The target is the transcriptional activator of the cad operon from Vibrio ishigakensis, or possibly one domain of it: MKNQKVQFRIDEWLFVPYEDKFILHGETIVIDNRLSKLFHFLCENPDIVFSRDELINEVWNGSILSDQVITQAIFELRKILKQHGNHPYGYIVTVPKRGYKLDATVERIIEPAKGLLRVSSKKKSSSNC

The starting design is a 63-residue minibinder: SDKKLIDEAIYKLENGESVYDVFERYFKKLDKYKSAFFSYMEENDEEDKDVLISFLKKIRKEQ

A model of the two together, with the target as the first chain:
């Protein structure tokens, strides 16, 4: 396992996948590891549409999950993000007949073992091409 | 009764309340419908609110 610890900023949200948590306005929200793995994958792949089967294979190596579990995980993530956010737009978008995508500007932050955070900004690019 | 809870949930959804707030509030007592709801969502790729409204109306007719 790498010593590098990645974090993601989306608007006011800070997502810390290696600790299974969100931070928003100084408040810590611990989430289920299965939800954390799913959101981590989406944060690494913003604006890319994934089918339910692709998510099962990429996030959990195809083990044991039904499509119903994916749908529930997406619903629970949306609930958490809405519970504390006040933005009019949803982050996790259902793309009819194709699957889901994370529709957000995601700032990937690589945390050194100790000390200052370094920010690797990914600006939103044309995603519909 | 389930009828009353279902009717209240539909009303709140149609009047702008968050699908996630309504789900959290009402499915504590409607817990027996949770699995059916997520199965219903698999077959419907509309927005979560529209799917929940449609589902609640479906089970309401079965009351």
């Amino acid at each position: 396992m790498k010593n590098q610890k990645v974090q993601f900023r989306i608007d006011e949200w800070l997502f810390v996948p290696y600790e299974d948590k969100f931070i928003l306005h100084g408040e810590t929200i611990v989430i289920d590891n299965r939800l954390s793995k799913l959101f981590h994958f989406l944060c690494e792949n913003p604006d890319i549409v994934f089918s339910r089967d692709e998510l099962i294979n990429e996030v959990w190596n195809g083990s044991i999950l039904s499509d119903q579990v994916i749908t529930q995980a997406i619903f629970e993530l949306r609930k958490i993000l809405k519970q504390h956010g006040n933005h009019p737009y949803g982050y996790i978008v259902t793309v009819p007949k194709r699957g889901y995508k994370l529709d957000a500007t995601v700032e990937r932050i690589i945390e050194p073992a100790k000390g200052l955070l370094r920010v690797s900004s990914k600006k939103k690019s044309s995603s519909n091409c | 009764s389930d009828k009353k809870l279902i009717d209240e949930a539909i009303y709140k959804l149609e009047n702008g309340e968050s699908v996630y707030d309504v789900f959290e509030r009402y499915f504590k007592k409607l817990d027996k419908y949770k699995s059916a709801f997520f199965s219903y969502m698999e077959e419907n790729d509309e927005e979560d609110k529209d799917v929940l409204i449609s589902f609640l109306k479906k089970i309401r007719k079965e009351q």

The site is mostly helical. The target offers an aromatic ring at Phe75, positive charges at Arg52, Arg78, Lys79 and Lys82, a negative charge at Asp67, and polar groups at Gln68, Thr71, Gln72 and Gln83. Thr94 on a strand and Pro96 and Lys97 in a loop complete the surface. The binder meets it mainly through its second helix.

Every structure and every change in binding here comes from a computer model, with nothing measured. Each mutant is built on the best design so far and compared with it. Residues named below belong to the binder up to number 48, and to the target from 52 onward.

What happens with Phe38 to His and Glu42 to Ser?

Prediction: The mutant is far less likely to bind, by the model, which cannot place it reliably. Phe38 lay against Gln68, Gln72 and Phe75, while Glu42 touched Asp67 and hydrogen-bonded to the Gln68 backbone. Both replacements are smaller, and a polar histidine may suit Phe75 poorly, but either mutation could be responsible.

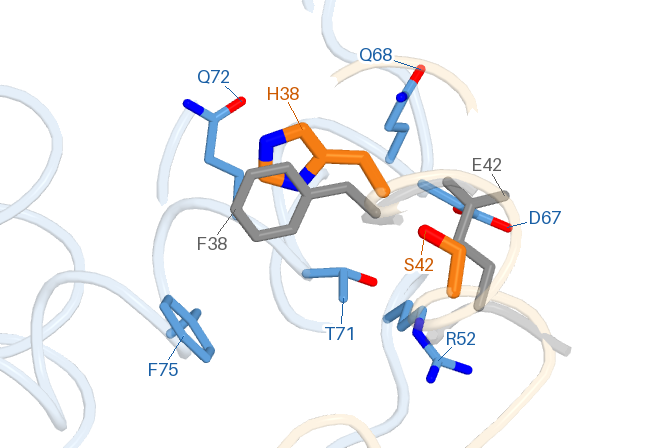
Phe38 to His and Glu42 to Ser, overlaid on the earlier pose near Gln68 and Phe75, with old side chains gray, new ones orange and target residues blue. In every panel, a dashed line is a polar contact in that particular model; a bond that most other predictions lack is treated as absent in the text.

How does Glu24 to Asp fare?

Prediction: It is computed to be favorable, and this becomes the best design so far. Both acids form a salt bridge with Lys79 from the second helix. Aspartate is one carbon shorter and may hold the charge more steadily, though the shared salt bridge does not itself explain the gain.

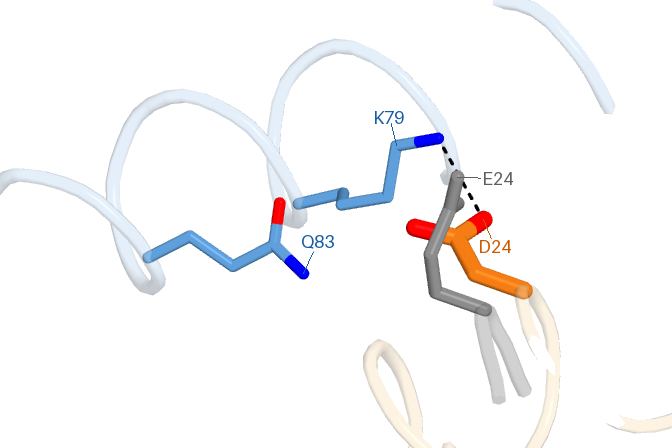
Glu24 to Asp, beside Lys79 and Gln83.

What about Tyr20 to Trp with Met41 to Phe?

Prediction: By the model, binding becomes much less likely. Tyr20 rested against Phe75, Arg78, Lys79, Lys82 and Gln83, and Met41 against Thr71 and Phe75. The mutant has no dependable pose, perhaps because larger or stiffer side chains crowd the space around Phe75.

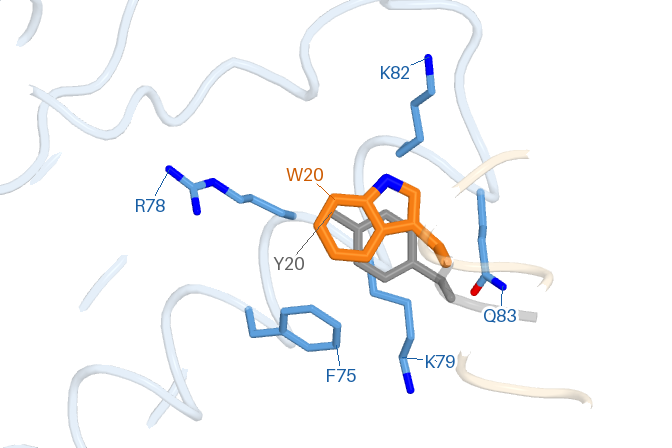
Tyr20 to Trp, among Phe75, Arg78, Lys79, Lys82 and Gln83.

Does Phe23 to Tyr make a difference?

Prediction: The computed outcome is essentially unchanged, so Phe23 stays. Either ring sits against Phe75, and the added hydroxyl finds no new partner on the target.

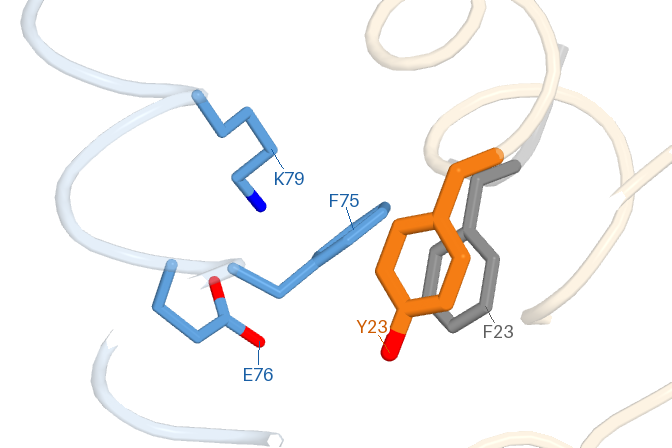
Phe23 to Tyr, near Phe75, Glu76 and Lys79.

What does Tyr20 to Val do?

Prediction: This mutation is computed to be strongly unfavorable, leaving the binder's position uncertain. Tyrosine's broad ring can lie against both Phe75 and the carbon stems of the neighboring arginine and lysines. Short, branched valine probably cannot span that surface.

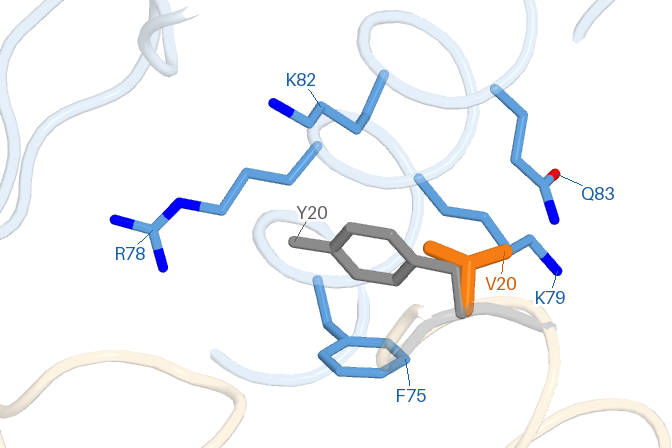
Tyr20 to Val, overlaid on the earlier pose near Phe75, Arg78 and Lys82.

And Met41 to Glu together with Glu42 to Phe?

Prediction: The model rates binding as far less likely and finds no convincing arrangement. Glu42 sat uncomfortably near the like charge of Asp67, and phenylalanine removes that charge. However, it adds bulk beside Arg52, while the other mutation puts an acid where methionine touched Phe75. Either could outweigh any relief.

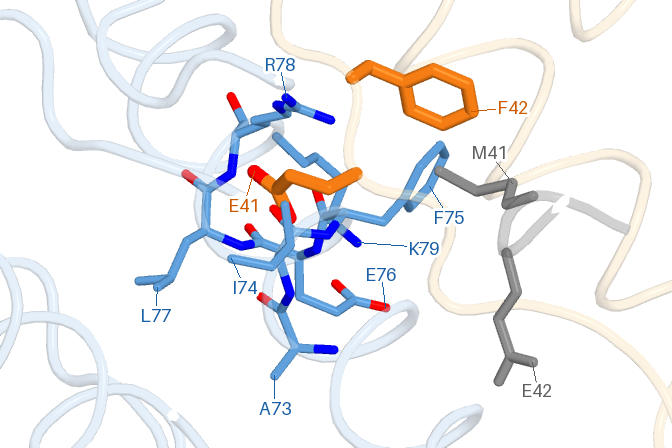
Met41 to Glu and Glu42 to Phe, overlaid on the earlier pose, with the target's Ala73 through Lys79.

What comes of Asp24 to Leu and Asp48 to Asn?

Prediction: The pair is computed to be highly unfavorable, with no reliable complex. Asp24 formed a salt bridge with Lys79, and Asp48, in the third helix, formed one with Arg78. Neutral side chains can make neither, which plausibly explains the drop without showing which loss matters more.

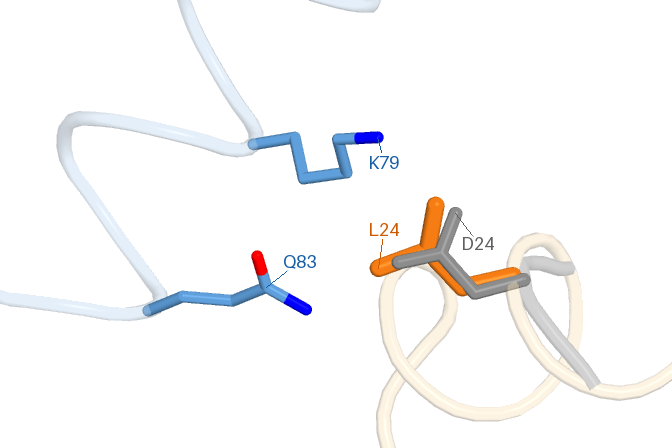
Asp24 to Leu, overlaid on the earlier pose beside Lys79 and Gln83.

How does the model respond to Val19 to Trp?

Prediction: It finds the mutant much less likely to bind and cannot settle on a pose. Val19 only grazed Phe75, so lost contact is a poor explanation. The large indole may obstruct the interface or disturb the binder's own helices.

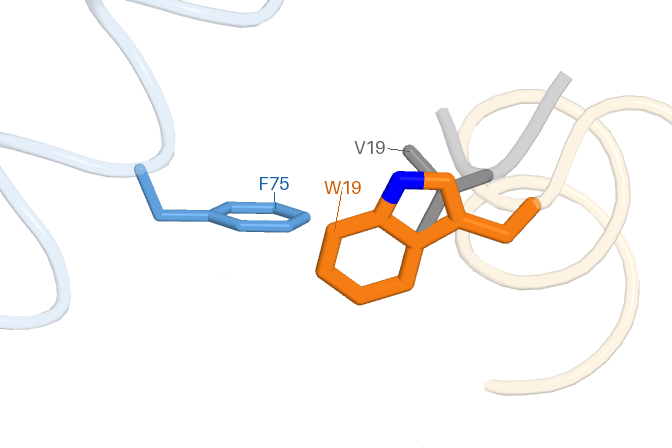
Val19 to Trp, near Phe75.

What if the mutation is Tyr20 to Arg?

Prediction: The computed effect is severely unfavorable, and the pose becomes doubtful. Arginine has the reach that valine lacks, but it gives up the aromatic ring against Phe75. It also brings positive charge toward Arg78, Lys79 and Lys82, which probably repel it.

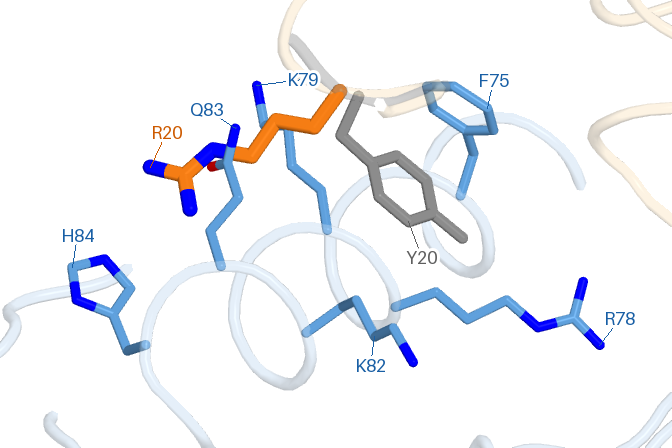
Tyr20 to Arg, overlaid on the earlier pose among Phe75, Arg78, Lys79 and Lys82.

How does Tyr20 to Arg fare alongside Asp21 to Leu and Glu42 to Asp?

Prediction: Binding is again far less likely, by the model, with no trustworthy placement. Leucine cannot keep Asp21's hydrogen bond to Gln83, and aspartate at 42 retains the charge that sat near Asp67. Since Arg20 alone already causes a large drop, we learn little about its companions.

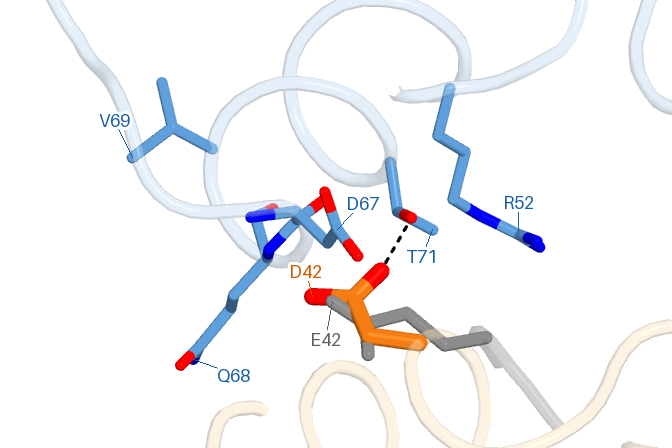
Glu42 to Asp, near Arg52, Asp67, Gln68 and Thr71.

What follows from Ser35 to Ala, Met41 to Leu and Asp48 to Glu?

Prediction: The mutant is about as likely to bind as before, by the model, and is not carried forward. Ala35 hydrogen-bonds to Gln68 through its backbone, Leu41 takes over the contacts with Thr71 and Phe75, and Glu48 keeps the Arg78 salt bridge. Asp45 loses touch with Thr94, but the main interactions survive, apparently because the chemistry changes so little.

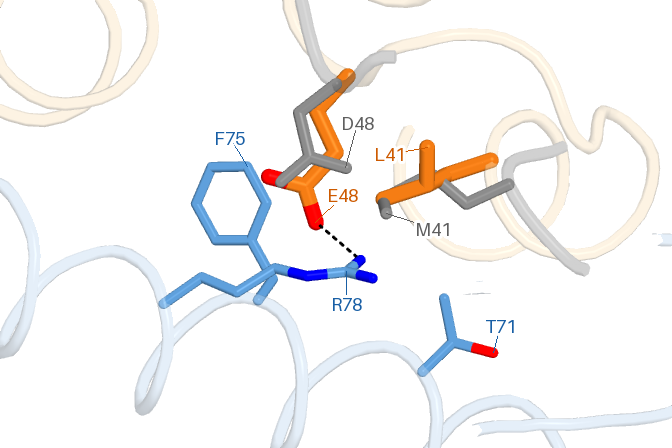
Met41 to Leu and Asp48 to Glu, around Thr71, Phe75 and Arg78.

What about Tyr20 to Met with Asp21 to Ser?

Prediction: Together they are computed to be very unfavorable, and the model cannot position the binder with confidence. Flexible methionine may be a poor substitute for a flat ring against Phe75, and serine may not reach Gln83 as Asp21 did. Their effects cannot be separated here.

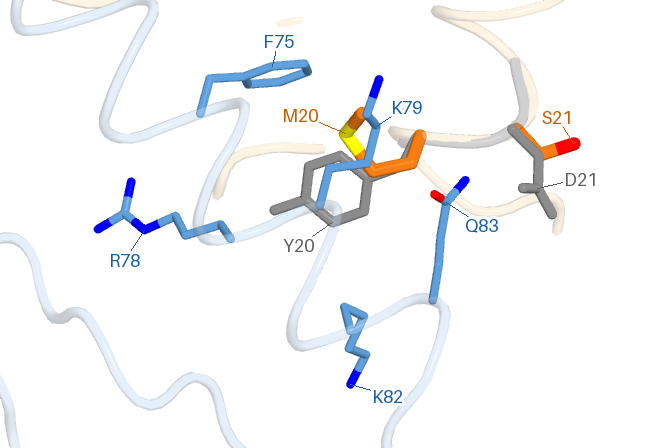
Tyr20 to Met and Asp21 to Ser, overlaid on the earlier pose near Phe75, Lys82 and Gln83.

How do Ser18 to Asp and Asp45 to Glu, both in loops, play out?

Prediction: The mutant is more likely to bind, by the model, and becomes the best design so far. Ser18 had no lasting target contact, whereas Asp18 forms a salt bridge with Lys82. Glu45, like the aspartate before it, touches Thr94 and Pro96 and hydrogen-bonds to the Lys97 backbone. The new charge pair is a plausible cause, though neither mutation is tested alone.

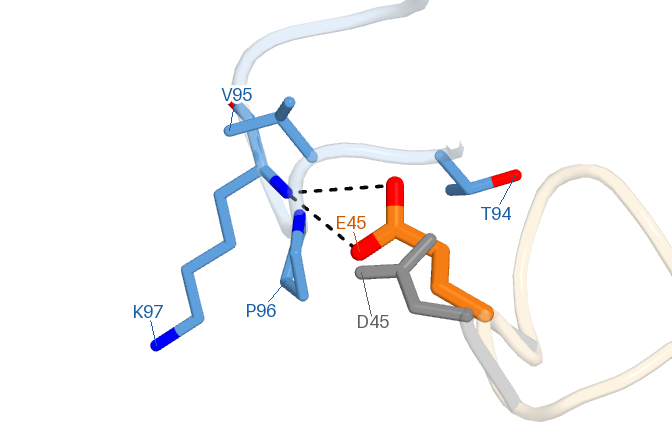
Asp45 to Glu, beside Thr94, Val95, Pro96 and Lys97.

What happens with Val19 to Asp, Phe23 to Ile and Met41 to Tyr?

Prediction: The computed result is sharply unfavorable, with no clear pose. Phe23 and Met41 both touched Phe75, and the mutations remove a ring at one position while adding one at the other. Val19 has no steady target contact in the best design so far, but a charge there might unsettle the binder's fold. Any of the three could contribute.

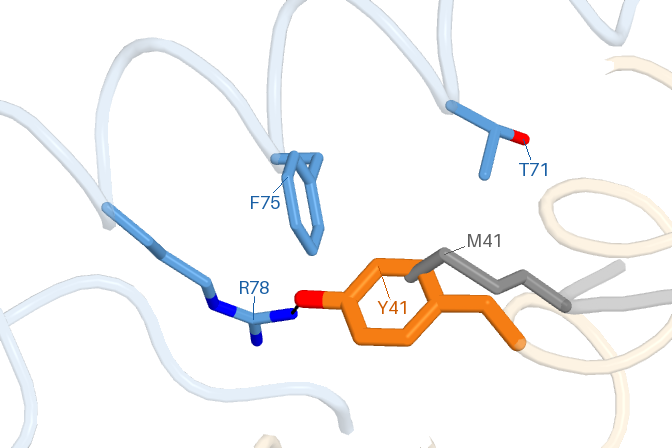
Met41 to Tyr, near Thr71, Phe75 and Arg78.

And Tyr20 to Gln, Phe38 to Asn and Glu42 to His?

Prediction: The model makes this mutant far less likely to bind and gives it no reliable placement. Two rings that met Phe75 become polar amides, probably leaving that hydrophobic surface poorly covered. Histidine removes the negative charge near Asp67, but its own effect is unknown.

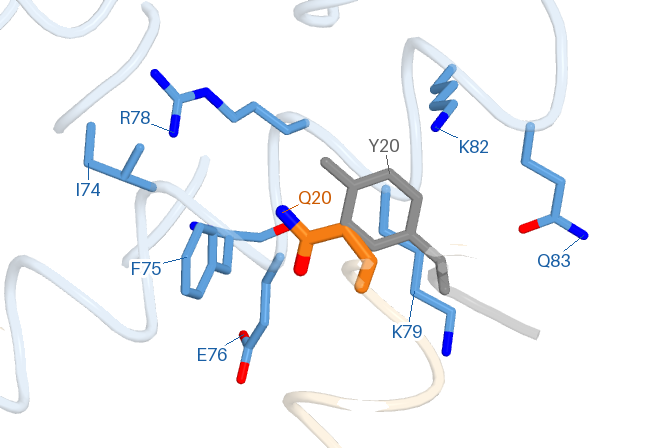
Tyr20 to Gln, among Phe75, Arg78, Lys79, Lys82 and Gln83.

What is the effect of Ser35 to Asn, Ser39 to Ala and Glu42 to Ala?

Prediction: The combination is computed to be favorable, making it the best design so far. All three original residues hydrogen-bonded to Gln68, and those bonds disappear, with Asn35 and Ala39 only brushing it. Ala42 touches Asp67 without a like charge and hydrogen-bonds to Arg52 through its backbone, while Asp48 gains closer contact with Arg78. Relief of repulsion may outweigh the lost bonds, although no single mutation can claim the credit.

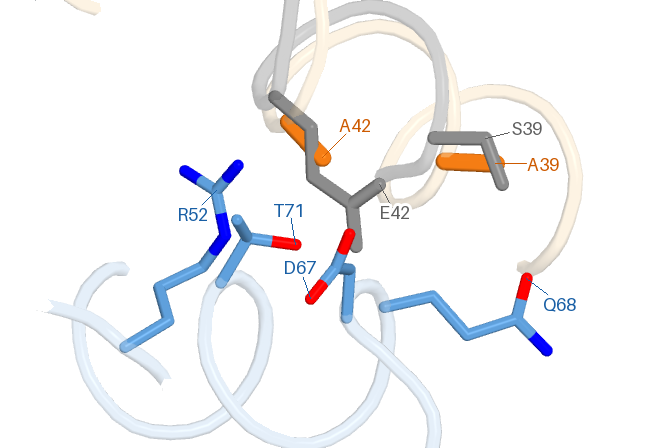
Glu42 to Ala and Ser39 to Ala, near Arg52, Asp67, Gln68 and Thr71.

What does Asp24 to Ala do?

Prediction: Binding becomes much less likely, by the model. Asp24 made a salt bridge with Lys79 and a hydrogen bond with Gln83, whereas alanine just skims Gln83. Tyr20 also loses contact with Gln83, and Glu45 with Thr94, suggesting that this acid helps seat the wider interface.

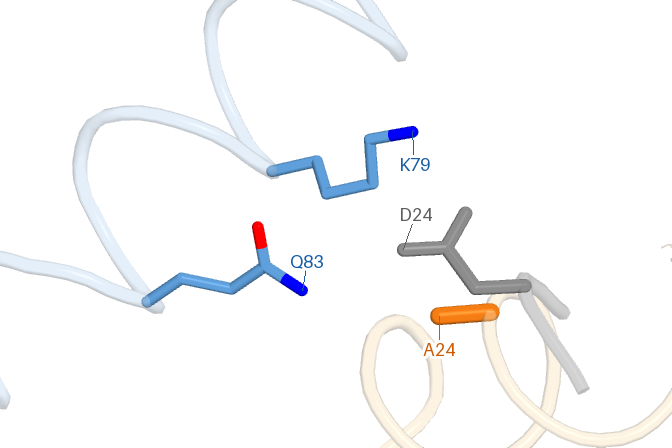
Asp24 to Ala, beside Lys79 and Gln83.

How does Asp48 to Val fare?

Prediction: It is computed to be strongly unfavorable. Valine still touches Phe75 but loses Arg78, salt bridge included. Farther away, the Phe38 backbone loses its hydrogen bond to Thr71, and Glu45 loses both an Arg52 salt bridge and its Thr94 contact. Hydrophobic contact alone seems insufficient at this position.

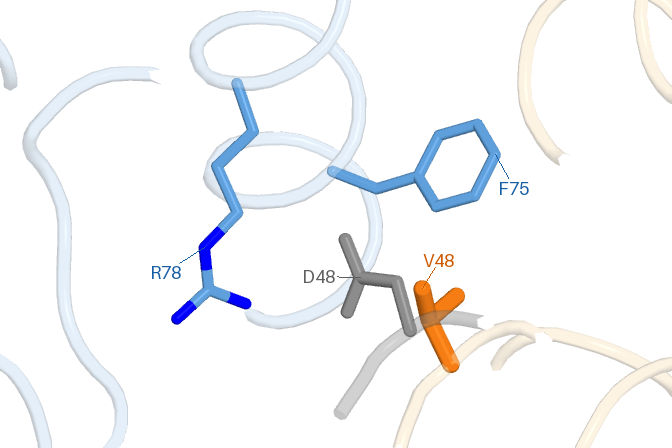
Asp48 to Val, beside Phe75 and Arg78.

The best design overall carries Ser18 to Asp, Glu24 to Asp, Ser35 to Asn, Ser39 to Ala, Glu42 to Ala and Asp45 to Glu. By the model, it is far more likely to bind than the starting design, and its interface is confidently predicted.

Its sequence is: SDKKLIDEAIYKLENGEDVYDVFDRYFKKLDKYKNAFFAYMAENEEEDKDVLISFLKKIRKEQ

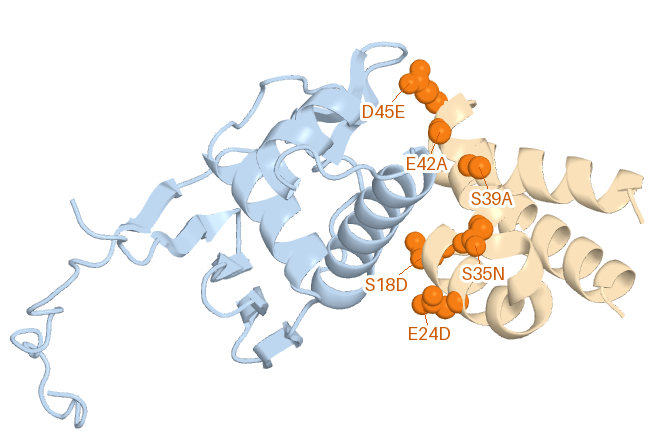
The final complex, with the target pale blue, the binder pale orange and side chains that differ from the start as orange spheres.

For this target, the predictions favor a hydrophobic cluster around Phe75, built from the binder's Tyr20, Phe23, Phe37, Phe38 and Met41. Tyrosine is preferred at 20, position 23 accepts phenylalanine or tyrosine, and leucine at 41 is tolerated in one combination.

Around that cluster, they favor acids facing the target's positive charges. The evidence is strongest for Asp24 with Lys79 and an acid at 48 with Arg78. Asp18 with Lys82 and Glu45 with Arg52 have support only as a pair of mutations, as small, neutral Ala42 beside Asp67 does only within a trio. Side-chain hydrogen bonds to Gln68 appear dispensable.

The predictions argue against a short or positively charged side chain at 20, tryptophan at 19, and loss of the negative charge at 24 or 48. Less certainly, they also discourage polar replacements in the cluster around Phe75.